Reshaping a nanobody against a bacterial hydrolase

The target is a bacterial ADP-ribosyl-(dinitrogen reductase) hydrolase, or possibly one domain of it.

Target sequence: MYIQGATIKVKLNNLIISNRILLKLKSKHNVDVNEIEECFLNRTKGLLIDTRLNHKTTPPTYWFISSTNVGRELKIVYIELPDGRYEIKSAYAPNPTEVRIYAQYA

Starting nanobody: QVQLVETGGGLVQAGGSLRLSCAASGSTSGIYRMGWFRQAPGKEREFVATIFLLVDITYYADSVKGRFTISRDNGKNMVYLQMHSLKPEDTAIYYCAAKTLWPGRGRSLGFYWGQGTQVTVSS

Structure prediction before any mutation:
């Protein structure tokens, strides 16, 4: 539902999630697309670069930690495409080390 | 709050060259990506070129590879698009675009956009 009641729910059209990733995120991490959208909208700190996969032909991979509207903390990993779209690679609850790294460096 | 202003557009004959400039102002410290898009009459806005500032990596649309070069001036928050071998199909309004690390209040996840500069390539 993209529109309900007195509230208009804006769908993010810049996110790309393959069917394989969508099924993995639901089955392995119990993460839905709306939670990923909320994390993008709720982000208050910066982005960190995952340079392991960023070679000459691969667009940069970024990650951040944010919360869903009900407070679930998630780490979001995505490729930022040349045209500005976000290709989701992963989303899951971060471990304490990842939380510390993000708080310190983001 | 980032403002982008494009300059350098104009009328040029096919085979000619132009250099577009984009000046960023306002809260510029968080800009991590700048680039160029264009929109021809009756068409959707399309990607032209981008530079990821933190890693200094550039990308180009296939239609402009080898003819266009994006570059930057670190000291002035300036991005340039050098265009060579211009064709009539390059005729469009060219928009500078930027993304920032820090989401602003009410800011979408998309680009900040300039007002655009017209490039017209006559045959």

The site on the target combines helix residues F40 and L41, strand residues including L47, I49, Y62, E80 and Y86, and loops around R43, P60 and P82. It offers hydrophobic patches, charged side chains and exposed backbone, which the nanobody meets with its three binding loops, CDR1 to CDR3, and part of its framework. None of these binders has been made or tested, so all structures and outcomes are predictions.

Mutations are always in the binder. Each mutant is built from and compared with the current lead, initially the starting nanobody.

What does K99→W + P103→D do to CDR3? K99 forms a salt bridge with target E80 and hydrogen bonds to target Y86 and the G84 backbone, while P103 rests against target R43. The mutant ranks far lower, and no reliable binding pose emerges. Tryptophan has neither lysine's charge nor its slim shape, a likely cause, although aspartate may contribute.

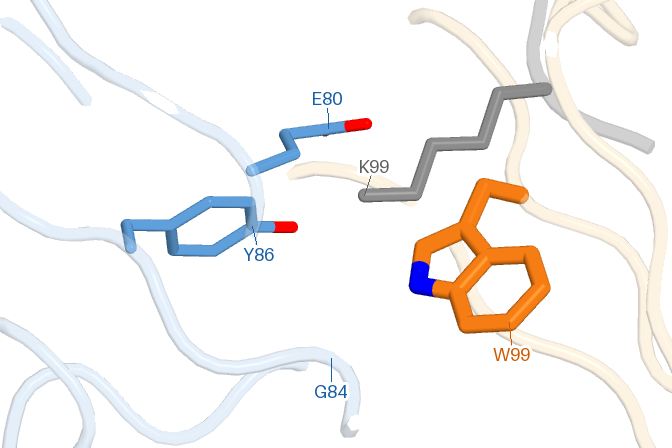
K99→W beside target E80, G84 and Y86, with the old side chain gray, the new one orange and target residues blue. The close-ups each come from a single predicted structure, whose polar contacts are dashed; the text follows the consensus of the predictions, so the two can differ.

How does R33→F + Y59→R + L109→R + F111→Y fare? R33 pairs with target E80 and hydrogen bonds to the L81 and P82 backbone. Y59 meets target T58, P59 and P82, L109 lies against target L12, F40 and Y86, and F111 covers target G84. The modelled interface deteriorates sharply, leaving the binder's placement uncertain. Removing a salt bridge and putting charge into a hydrophobic patch could each be costly.

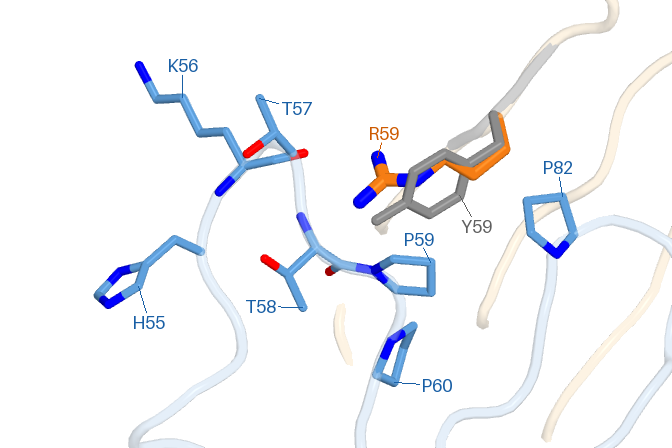
Y59→R laid onto the earlier design's pose, near target T58, P59, P60 and P82.

In CDR1, Y32 lies against target L47, Y62 and E80 and hydrogen bonds to that glutamate, while F111 in CDR3 touches target G84. What follows from Y32→F + F111→P? This pair ranks much lower, with no dependable pose. Phenylalanine keeps the ring but lacks the hydrogen-bonding hydroxyl, and proline may distort CDR3. Either could be responsible.

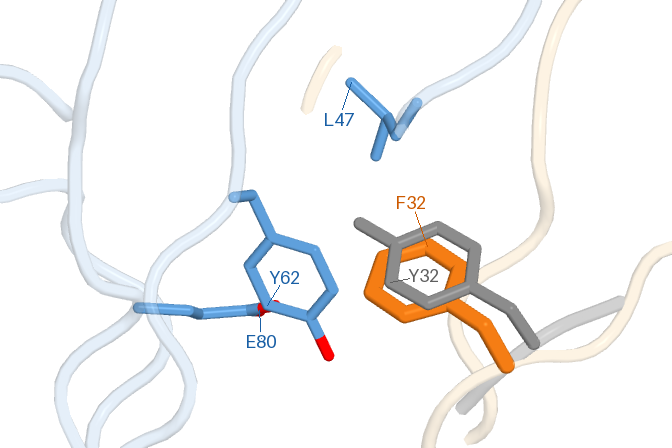
Y32→F with target L47, Y62 and E80.

What about F52→T + K99→M + L109→P + G110→S? F52 in CDR2 contacts target P60, Y62 and E80. K99 bonds to target E80, G84 and Y86, L109 occupies the patch around target F40, and G110 grazes target N14. The design ranks far lower and cannot be placed with confidence. Methionine approximates lysine's shape without its charge, and threonine and proline offer less hydrophobic surface than the residues they replace, so several losses probably combine.

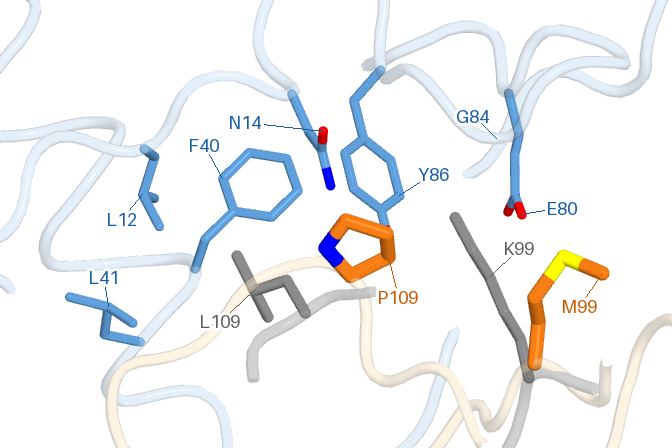
L109→P + K99→M laid onto the earlier design's pose, near target L12, F40, E80 and Y86.

Where does Y32→Q + G110→N rank, given that Y32 sits among target L47, Y62 and E80 and G110 only brushes target N14? It ranks far lower than the current lead, without a settled pose. Glutamine can hydrogen bond but probably cannot reproduce the ring's packing, and replacing glycine may restrict CDR3.

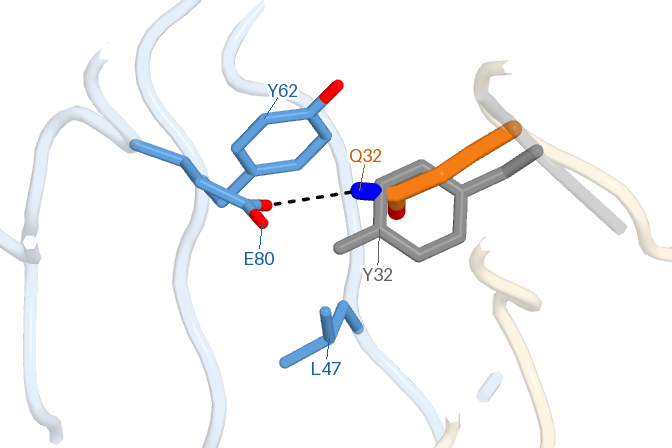
Y32→Q beside target L47, Y62 and E80.

Neither the binder's T58 in CDR2 nor its S108 in CDR3 touches the target consistently. What does T58→I + S108→P change? The modelled interface improves, and this mutant becomes the current lead. P108 now rests on target L41 and binder P103 gains contact with target T44, although binder R33 loses its packing against target P82. I58 still makes no lasting contact. Proline plausibly adds hydrophobic contact while steadying the loop, but its effect is not separated from that of I58.

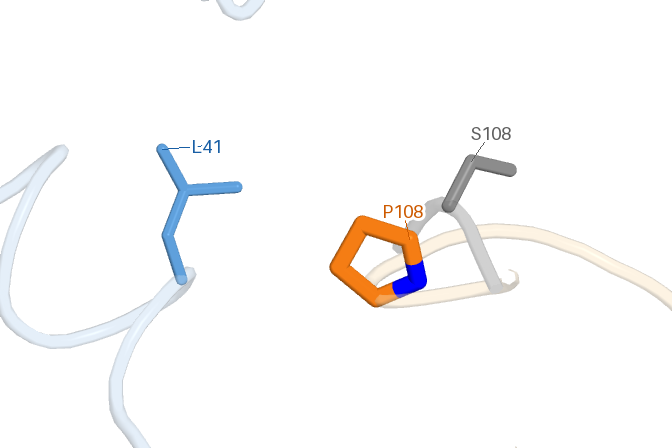
S108→P next to target L41.

How does Y32→L + I57→D compare with this lead? Y32 still engages target L47, Y62 and E80, and I57 in CDR2 skims target T58 and P60. The mutant ranks much lower, and its pose is unresolved. Leucine is hydrophobic but cannot hydrogen bond to E80 through its side chain, and aspartate may be poorly suited to the nonpolar surface of P60.

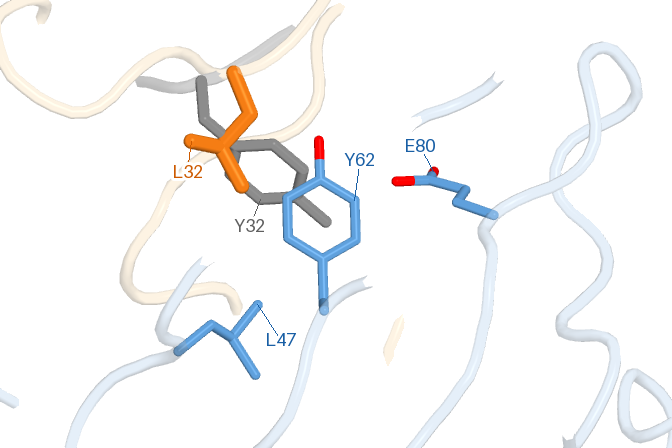
Y32→L among target L47, Y62 and E80.

What happens with L101→T + P103→H in CDR3? The backbone of L101 hydrogen bonds to target R43 and to the backbone of target L47, while P103 leans on target R43 and T44. The modelled interface deteriorates greatly. Yet H103 gains hydrogen bonds to target R43 and the F40 and L41 backbone, and T101 keeps its R43 bond and touches target G46 and L47. The backbone bond to L47 and the contact with T44 disappear, suggesting that the loop's seating matters more than added contacts.

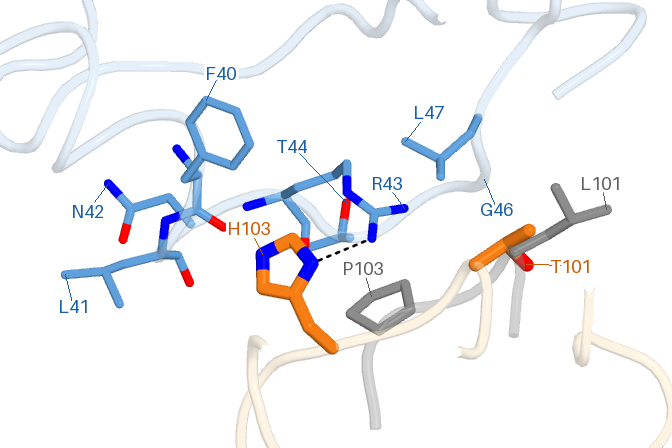
P103→H + L101→T with target F40, L41, R43, T44, G46 and L47.

Binder Y32 meets target L47, Y62 and E80, and binder F52 meets target P60 and E80. What is the effect of Y32→M + F52→S? The result ranks far lower, with no trustworthy pose. Removing both rings probably strips packing from around E80, along with the tyrosine's hydrogen bond.

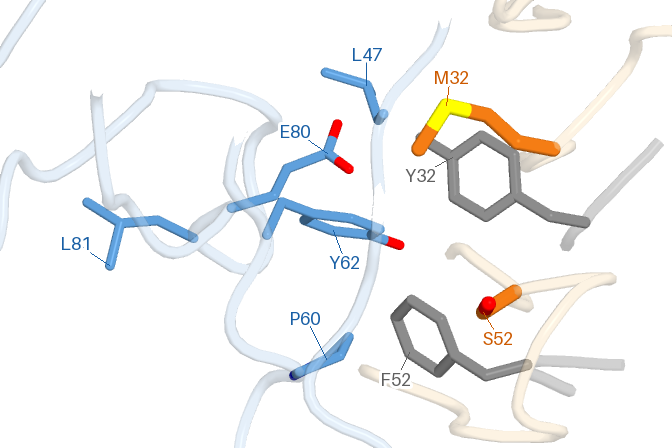
Y32→M + F52→S near target L47, P60, Y62 and E80.

Does L54→I + V55→A matter in CDR2, where L54 touches target I49 and V55 lightly brushes target I49 and P60? It does: the mutant ranks lower. I54 still reaches I49, but A55 has no stable contact. Elsewhere, binder T50 gains target P82 and binder L109 loses target L12. A smaller side chain beside a differently branched one may shift how the nanobody sits.

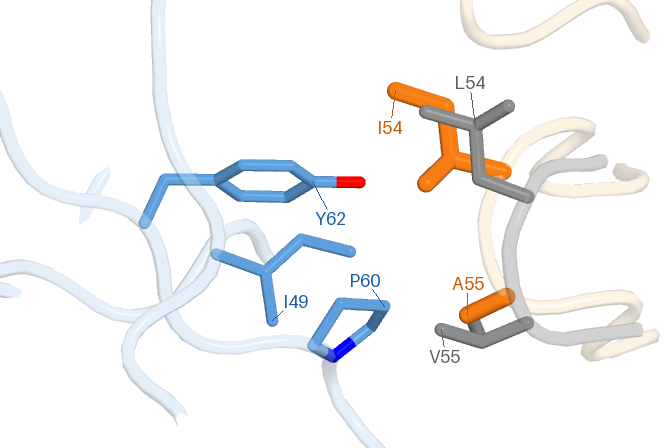
L54→I + V55→A with target I49, P60 and Y62.

What comes of R33→L + L54→V + P103→Y + L109→Y? R33 bonds to target E80, L81 and P82, and L54 touches target I49. P103 lies on target R43 and T44, and L109 on target L12, F40 and Y86. The modelled interface deteriorates severely, and no clear pose remains. The lost arginine charge is one plausible cause, and crowding by the two tyrosines is another.

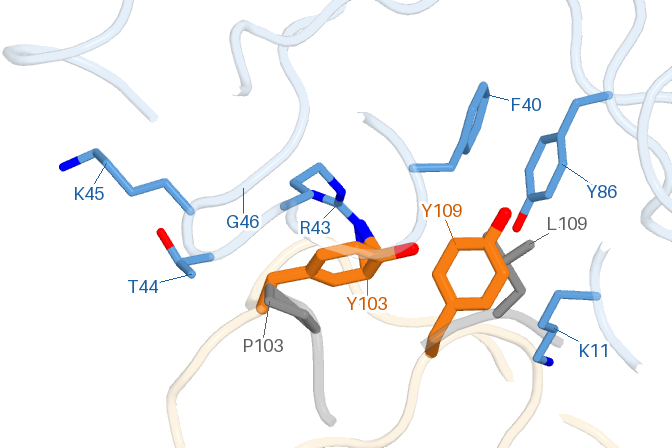
L109→Y + P103→Y near target F40, R43, T44 and Y86.

How does L109→R + F111→V turn out, with L109 set against target L12, F40 and Y86 and F111 against target G84? It ranks much lower. Neither new residue holds a contact with the target, and new packing of binder R33 and T50 against target P82 does not compensate. The hydrophobic patch probably suits leucine far better than charged arginine, though valine's share is not isolated.

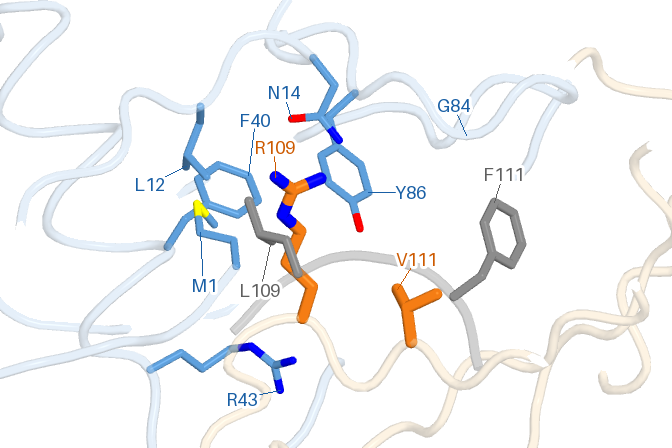
L109→R + F111→V with target L12, F40, G84 and Y86.

What does Y32→A + Y59→K do? Y32 contacts target L47, Y62 and E80, while Y59 in CDR2 lies on target P59 and P82 and hydrogen bonds to the target's T58 backbone. The design ranks far lower and has no convincing placement. Aromatic rings fit well against prolines, which lysine may not match, and alanine would leave most of Y32's space empty.

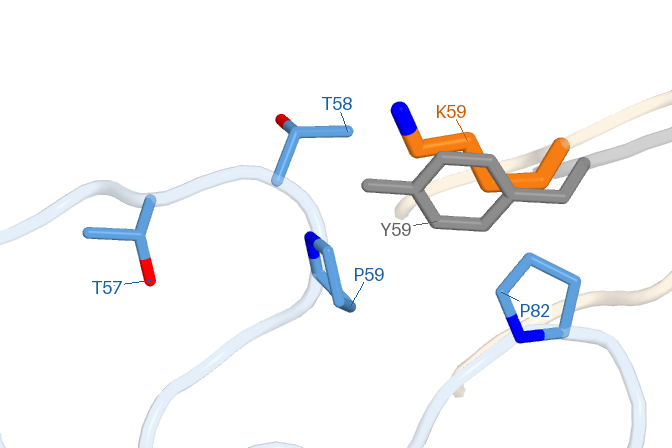
Y59→K beside target T57, T58, P59 and P82.

And Y32→P + L54→M, which replaces the ring at target L47, Y62 and E80 and the leucine at target I49? The modelled interface deteriorates steeply, with the pose left in doubt. Proline lacks tyrosine's reach and may bend CDR1. Every Y32 replacement so far accompanies a large drop, which implicates the position even though it never changes alone.

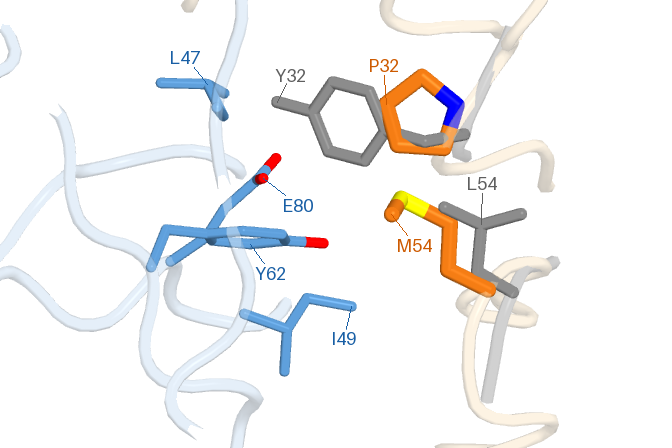
Y32→P + L54→M with target L47, I49, Y62 and E80.

Where does T50→V + L54→Y + K99→V + G110→V land? T50 grazes target P82, L54 meets target I49, K99 bonds to target E80, G84 and Y86, and G110 skims target N14 and Y86. It ranks far lower, and no pose is well supported. Valine cannot make any of lysine's side-chain bonds, a likely explanation, although extra bulk at 54 or 110 could also interfere.

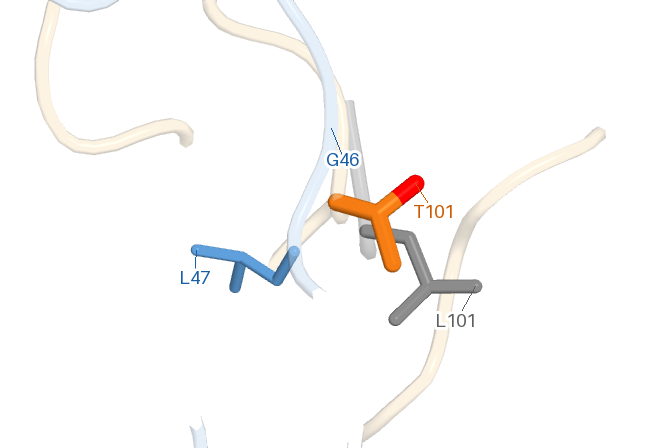
L101→T, from a separate mutant, beside target G46 and L47.



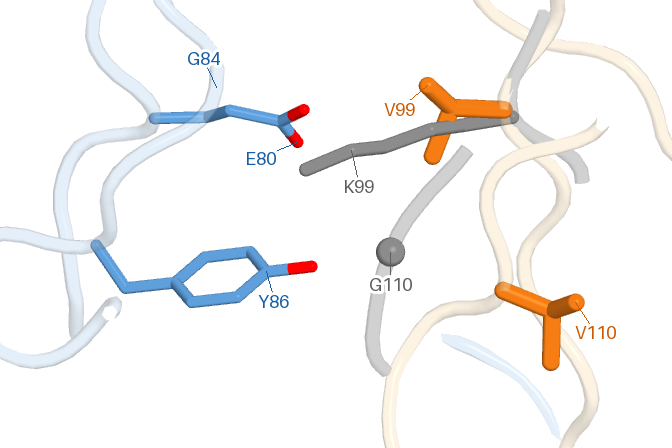
K99→V + G110→V laid onto the earlier design's pose, near target E80, G84 and Y86.

What of L101→T + F111→V, tried on the same lead just before that four-mutation design? L101 makes backbone hydrogen bonds with target R43 and L47, and F111 covers target G84. The mutant ranks lower. T101 keeps the R43 bond but again loses the one to L47, while V111 only brushes target Y86. Both threonine mutants lack that backbone pairing, which suggests that it helps seat CDR3.

How does L54→F + Y59→Q + K99→T + L109→N fare? L54 touches target I49, Y59 meets target T58, P59 and P82, K99 bonds to target E80, G84 and Y86, and L109 covers the patch around target F40. The modelled interface deteriorates drastically, with no reliable pose. Threonine is short and uncharged and asparagine is polar, so losses at 99 and 109 are plausible, though no single mutation can be blamed.

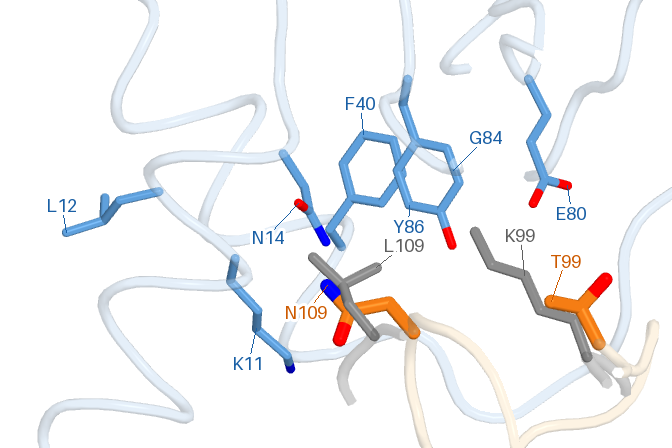
L109→N + K99→T with target L12, F40, E80, G84 and Y86.

In CDR3, W102 lies over target K45 and G46, and F111 over target G84. What follows from W102→Y + F111→V? The mutant ranks higher and becomes the current lead. Y102 keeps only the G46 contact, V111 grazes target Y86, and binder T50 gains packing against target P82. These contacts do not readily explain the gain. Since V111 also appears in lower-ranking mutants, the smaller ring at 102 may be the helpful change, and the earlier drops may owe more to positions 101 and 109.

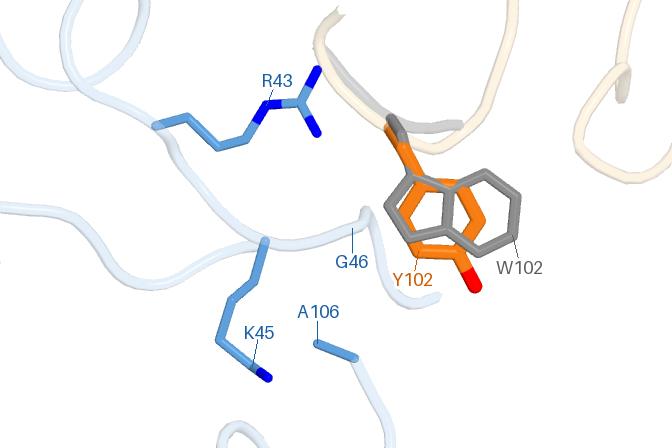
W102→Y near target R43, K45 and G46.

What does F52→L + L54→F + L101→I + G104→S do? F52 contacts target P60 and E80, L54 meets target I49, L101 bonds through its backbone to target R43 and L47, and G104 has no regular partner. The modelled interface improves, and all four mutations are kept. I101 preserves both backbone bonds and adds packing against L47. L52 retains P60 but not E80, F54 stays on I49, and S104 makes no lasting contact. Binder T50 and Y59 lose their packing against target P82 and P59, respectively. Isoleucine branches like threonine but is wholly nonpolar, which may suit L47, although the credit belongs to the set.

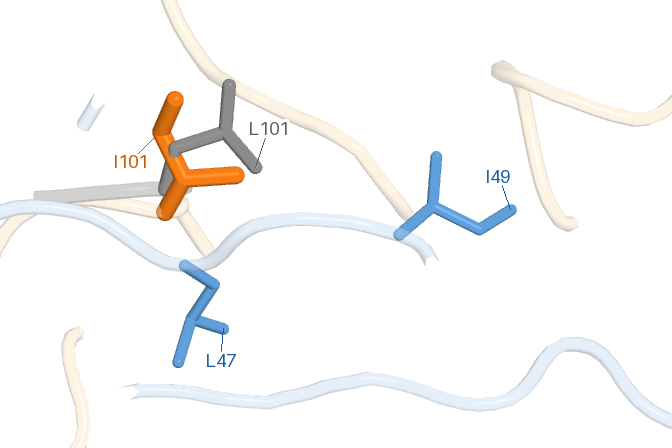
L101→I beside target L47 and I49.

This last mutant is the best overall, ranking far higher than the start with a confidently predicted interface. It carries F52→L + L54→F + T58→I + L101→I + W102→Y + G104→S + S108→P + F111→V.

Final nanobody: QVQLVETGGGLVQAGGSLRLSCAASGSTSGIYRMGWFRQAPGKEREFVATILLFVDIIYYADSVKGRFTISRDNGKNMVYLQMHSLKPEDTAIYYCAAKTIYPSRGRPLGVYWGQGTQVTVSS

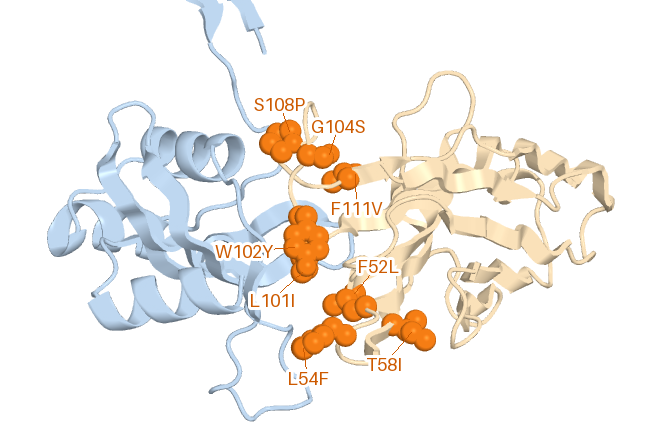
The whole final complex, with the target pale blue, the binder pale orange and side chains that differ from the start as orange spheres.

The predictions favor a binder that surrounds target E80 with a tyrosine at 32 and positive side chains at 33 and 99, where arginine and lysine also hydrogen bond to the target's backbone. Around this polar center they favor hydrophobic packing: binder L109 on target L12, F40 and Y86, binder Y59 and framework F47 on target P82, and nonpolar residues at binder positions 52, 54, 55 and 57 over target I49 and P60. In CDR3 they favor isoleucine at 101 with its backbone paired to target L47, tyrosine at 102 over target G46, and prolines at 103 and 108 against target R43, T44 and L41.

Binder positions 52, 54, 102 and 111 have room for some change of size. With the caution that every mutation is judged in combination, the predictions argue against replacing Y32 or P103, removing the charge at 33 or 99, or putting a polar side chain at 101 or 109.